Designing a minibinder against a GLPGLI family protein

The surface covered by this binder, on a GLPGLI family protein from Odoribacteraceae, had three parts. One was a helical stretch where greasy and aromatic side chains led up to a cluster of arginines. Another was a patch of strands and loops around a tryptophan and an aspartate. The third was a strand edge whose backbone was open to hydrogen bonding. The structures and outcomes described here were all computed, so they are plausible predictions that no experiment has checked.

Target sequence: MKALLLSLLFFLSVGKLLGQQPYYKYGETTHGKKTSYHVSQDSLFVIMEKIEGHPIMKPVRLQNINNKHDLFDNKKFQRKNGRMLLEYPMTTAEIVYRHLKQEMEALLDAKLGISIHMLANRQGDIVEISFLIWDHPAWQAIPPDTFYMIEQEIKKKIKLADPESFNEDYIYAVTDISFFGTQKELLEEEKKMKELSKEFYIYEQNRRKMREKRESRK

Starting minibinder, 67 residues: MLSLFRLTAFVARILKFLEDDGDDDDEIEVKLPDYVYDIIKTPDGKYKVSVTEGDDEVELVFKFPPN

In the starting model, the binder's helix bridged the first two parts. Its F5 and A9 faced the patch around target W134 and D176, while its F10, I14 and F17 gathered around target F200. Acidic residues at the end of the helix and in the next loop met target R207 and R211. At the strand edge, binder V61 paired its backbone with that of target I47. Each mutant was made from, and compared with, the working design, meaning the best sequence up to that point.

1. F5Y added a hydroxyl to a ring near the start of the binder's helix, and predicted affinity fell. F5 had nestled against target G113, I114, W134, D176 and S178, whereas the mutant could not be placed on the target with confidence. A hydroxyl is costly to bury without a hydrogen-bonding partner, which may have been the trouble. The working design kept F5.

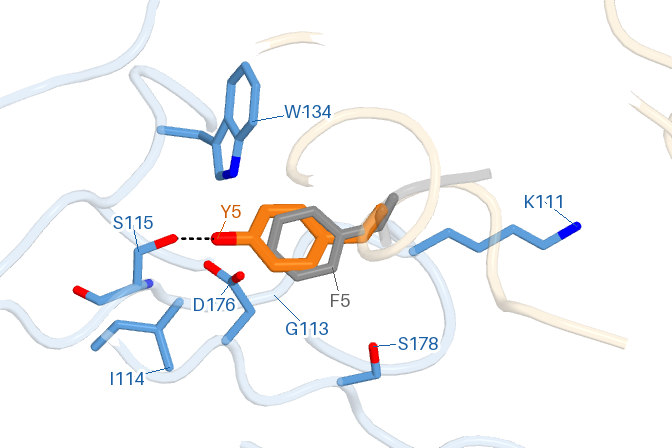
F5Y, with the old side chain in gray, the new one in orange, and target residues including G113, W134 and D176 in blue. Dashes in these pictures mark polar contacts in a single prediction; the text follows the consensus of the predictions, so the two can differ.

2. F5M put a flexible, nonpolar chain at the same position and was predicted to diminish binding. No dependable model of the complex emerged, so methionine's contacts were unknown. Taken with the tyrosine result, this suggested that the site beside target G113 and W134 preferred a side chain that was both flat and nonpolar. The mutation was dropped.

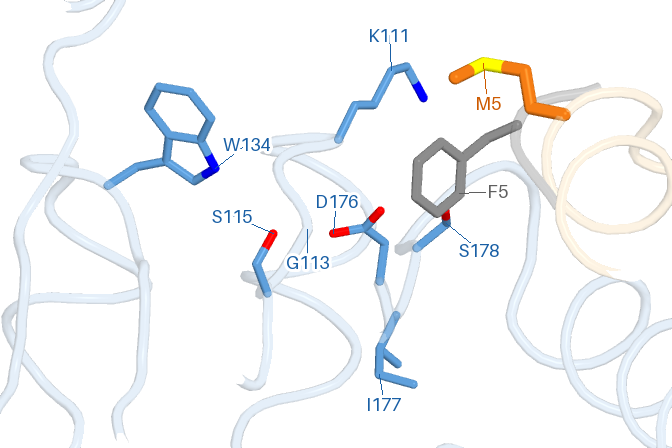
F5M among target G113, S115, W134, D176 and S178.

3. A9S, one turn along the helix, gave a predicted loss. Alanine had rested against target D176, and although serine can hydrogen bond to aspartate, the mutant's placement was too uncertain to show such a bond. Serine is more polar than alanine and less comfortable in a helix, and either could have counted against it. It was not kept.

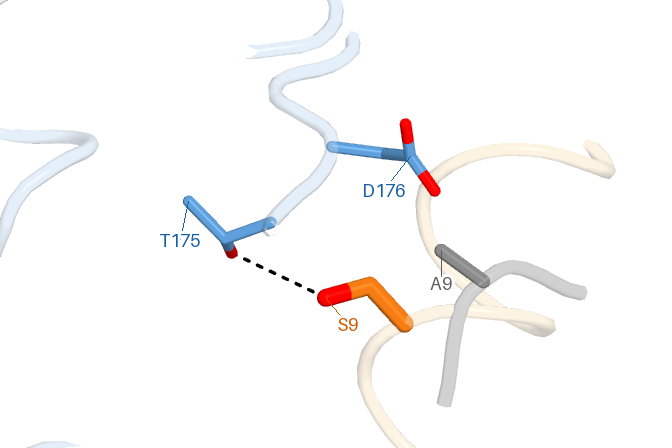
A9S beside target T175 and D176.

4. F5E replaced the ring early in the helix with an acid, a change expected to hurt. The model gave no trustworthy bound arrangement. Glutamate would have removed the aromatic surface facing target W134 and brought a negative charge close to target D176, both plausible penalties. F5 stayed.

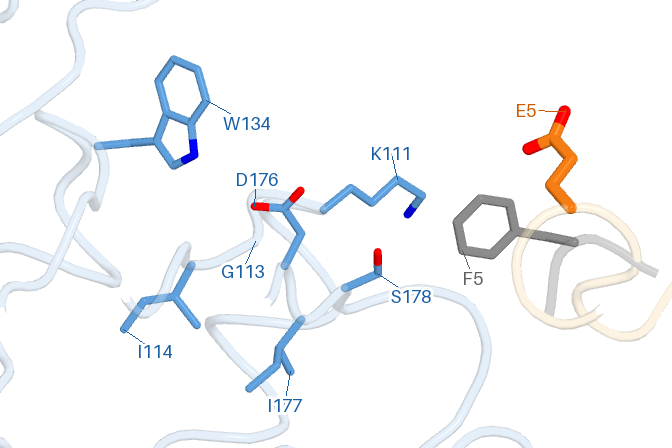
F5E with target K111, G113, W134 and D176.

5. With F17L, toward the far end of the helix, predicted affinity was lower. F17 had spanned target F200, Y203, E204 and R207, but the mutant's position on the target was unresolved. Leucine is hydrophobic and suits helices, so the likely shortfall was shape: it lacks the reach and broad face that let a ring meet aromatic and arginine neighbors together. The working design retained F17.

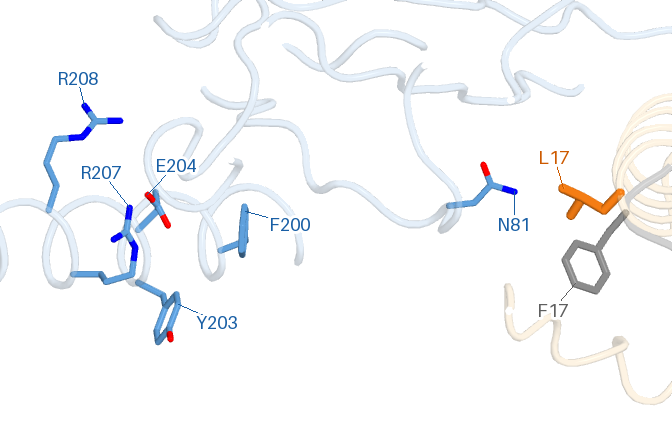
F17L with target F200, Y203, E204 and R207.

6. D21P, at the end of the helix, was predicted to diminish binding. The aspartate had formed salt bridges with target R207 and R211, and the proline mutant yielded no reliable complex. Proline has no charge to offer those arginines and no backbone NH to give the helix, so lost attraction and local distortion could both have contributed. It was discarded.

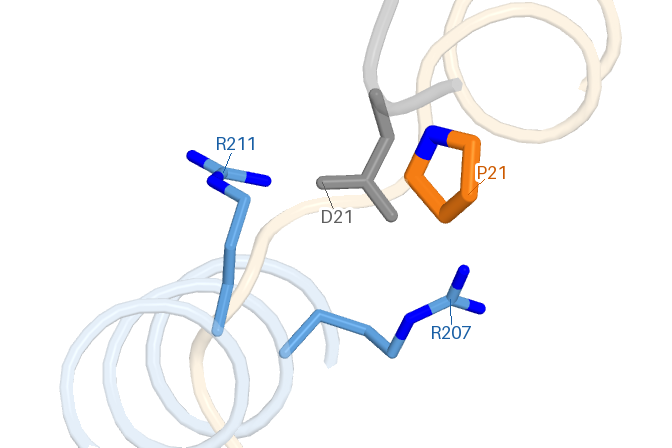
D21P near target R207 and R211, with the mutant laid onto the earlier design's pose.

7. A9R brought a long, positively charged side chain into the helix, and predicted affinity fell. Alanine's neighbor, target D176, might seem a natural partner for arginine, but the model could not settle on how this mutant sat. Since serine had also lost ground, one reading was that this position disfavored polar groups, small or large. The working design was unchanged.

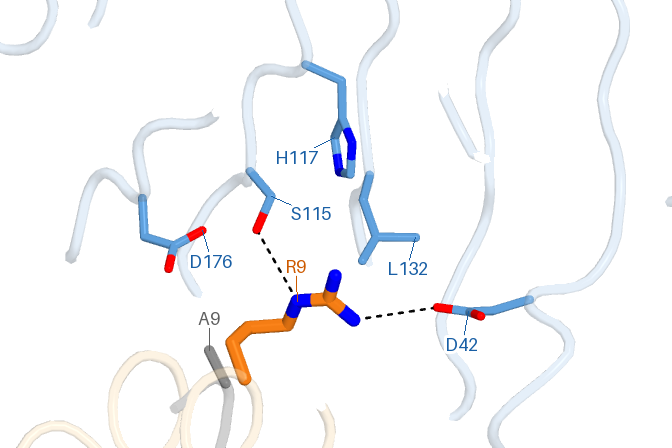
A9R among target D42, S115, H117, L132 and D176.

8. V30L, in the binder's first strand, left predicted affinity about level. Leucine lay against target F200 and Y203, just as valine had. Elsewhere, binder F10, R13 and I28 picked up contacts with target S197, M84 and N206, respectively, while binder L2 lost touch with target L196. Either aliphatic side chain seemed adequate for the two rings, and the extra contacts brought no clear benefit. V30 remained.

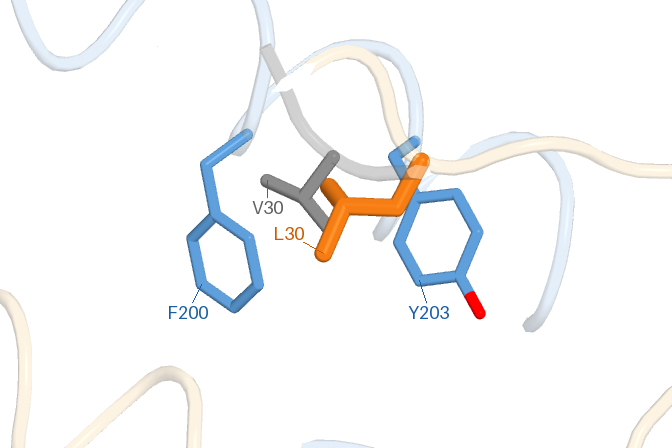
V30L against target F200 and Y203.

9. T8D in the helix and E29H in the first strand came together, and the pair was expected to hurt. Binder T8 had only grazed target M57, and binder E29 had only grazed target Y203. Those faint contacts explained little, and the mutant had no credible docked position. Aspartate is a poor helix former, but the loss could not be assigned to either mutation. Neither was carried forward.

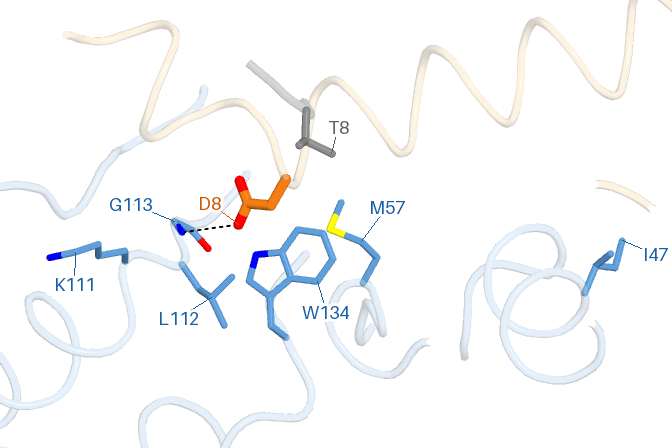
T8D with target I47, M57, K111 and W134.

10. D23E lengthened an acid in the loop after the helix, and predicted affinity rose sharply. Aspartate had leaned on target R207 and formed a salt bridge with it, and glutamate kept the bridge without the close packing. Binder L32 gained contacts with target F200 and Y203, binder P33 shifted from target L196 to E199, and binder F5 lost its contact with target S178. The extra methylene may have preserved the charge pair while letting the binder settle better against the target's aromatic rings. This mutant became the working design.

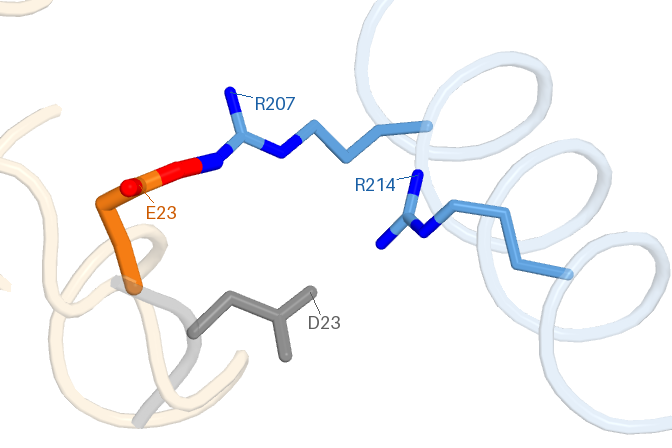
D23E with target R207 and R214.

11. T8I in the helix, combined with the loop reversal E23D, produced a large predicted loss. In the working design, T8 had touched target V46 and E23 had paired with target R207. The double mutant could not be positioned reliably. Undoing the previous gain was the simplest explanation, though isoleucine's own effect was not isolated. The working design stayed as it was.

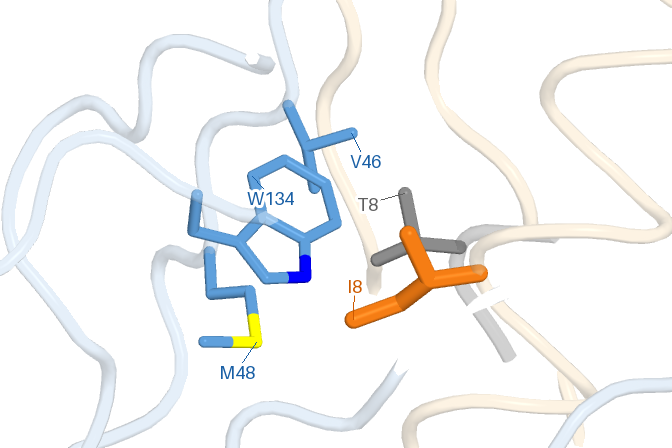
T8I beside target V46, M48 and W134.

12. For E59L, in the binder's fourth strand, predicted affinity was lower. Glutamate had only skimmed target residues I47 through K50. The mutant gained a backbone hydrogen bond from L59 to target E49 and a salt bridge from E23 to target R214. However, binder L32 came away from target F200 and Y203, and binder P33 slipped back from target E199 to L196. The packing that had arrived with D23E may have been worth more than the new polar bonds. E59 was retained.

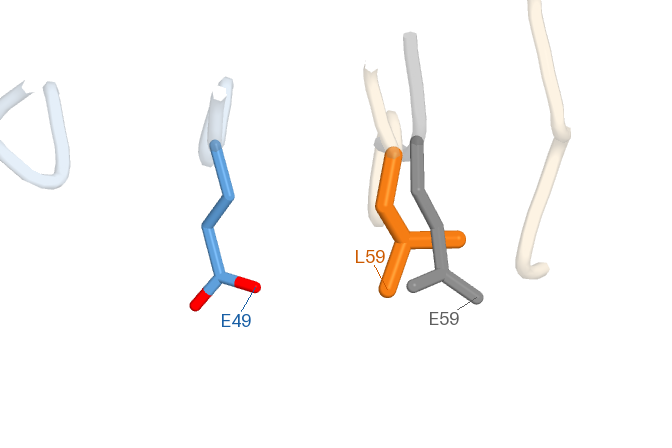
E59L next to target E49, with the old binder laid onto the new pose.

13. F17Q exchanged a ring in the helix for a polar amide and was expected to hurt. Phenylalanine had by now reached target F200, Y203, E204, R207 and R208, of which glutamine held only F200 and E204. Binder L32 traded target F200 for E199, and binder L60 and F62 lost their respective contacts with target V46 and L44. As with leucine, the result suggested that a broad ring here helped seat the binder. F17 stayed in place.

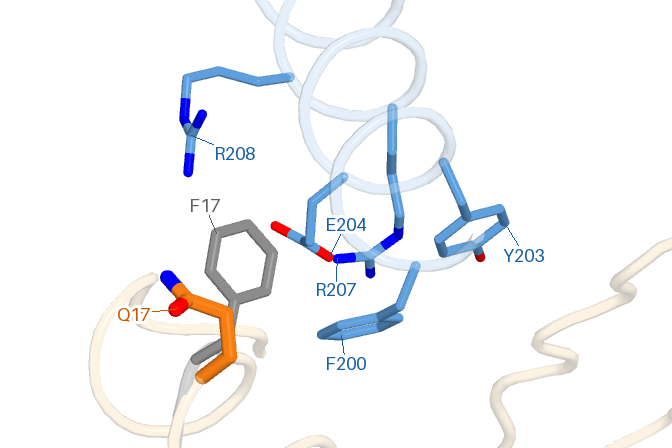
F17Q with target F200, Y203, E204, R207 and R208.

14. T8I and D21E, both in the helix, were together predicted to boost binding. Where threonine had touched target V46, isoleucine met target M57 and W134, suitable company for a nonpolar side chain. At position 21, glutamate kept the salt bridge to target R211 and switched the other from R207 to R208, giving up a backbone hydrogen bond and close packing with R211. Better burial, longer reach or both could have been responsible, since neither mutation was tried alone. Both joined E23 in the working design.

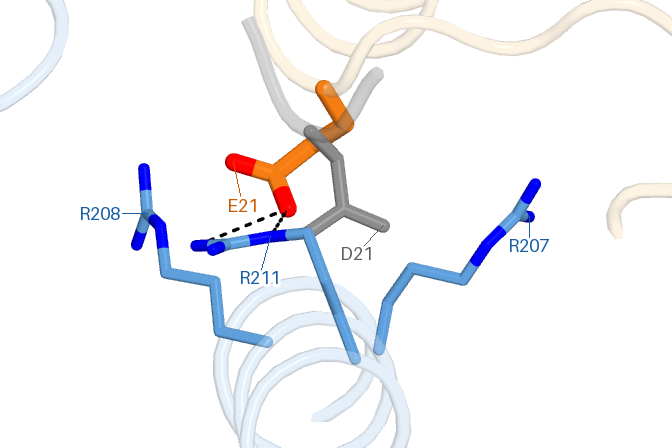
D21E with target R207, R208 and R211.

15. A9M placed a long, nonpolar side chain in the helix, and predicted affinity rose. In the working design, alanine had made only glancing contact with target D176. Methionine brushed target S115, W134 and D176, too lightly for the contacts to explain the gain. It may have suited the site by being hydrophobic, unlike serine and arginine, although those were tested in an earlier background. The mutation was kept.

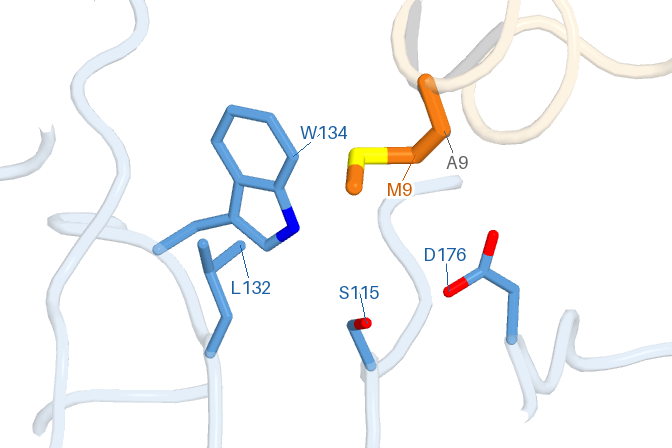
A9M near target S115, L132, W134 and D176.

The best design overall carried T8I, A9M, D21E and D23E. Its predicted affinity was far higher than that of the starting design, and its interface was modelled with confidence.

Final sequence: MLSLFRLIMFVARILKFLEDEGEDDDEIEVKLPDYVYDIIKTPDGKYKVSVTEGDDEVELVFKFPPN

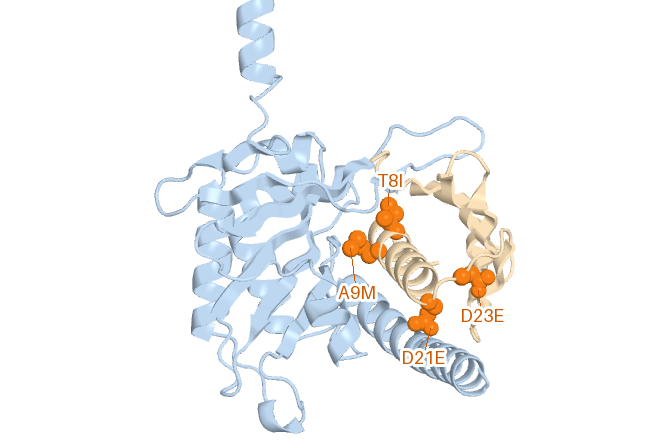
The whole final complex, with the target in pale blue, the binder in pale orange, and the side chains changed by T8I, A9M, D21E and D23E as orange spheres.

For this target, the predictions favored a binder helix anchored by two phenylalanines: F5 against target G113, I114 and W134, and F17 against target F200, Y203 and the nearby arginines. Between them, the favored design had nonpolar side chains, with methionine at position 9 and isoleucine at position 8, which finally lay against target V46 and M48. Facing target R207, R208 and R211, it had glutamates at positions 21 and 23. The evidence was strongest for E23, while I8 and E21 were supported only as a pair. Valine and leucine served about equally at binder position 30.

Other parts of the final interface were never varied, so their preferences remained untested. Binder R6 formed a salt bridge with target E190, binder F10, I14 and L32 covered target F200, and binder V61 and K63 paired their backbones with target I47 and F45.

The predictions argued against replacing either anchoring phenylalanine, even conservatively, and against serine or arginine at binder position 9, proline at 21, the shorter acid at 23, leucine at 59, and T8D together with E29H. Overall, they favored long acids reaching for the target's arginines while the binder's nonpolar side chains stayed seated on target W134, F200 and Y203.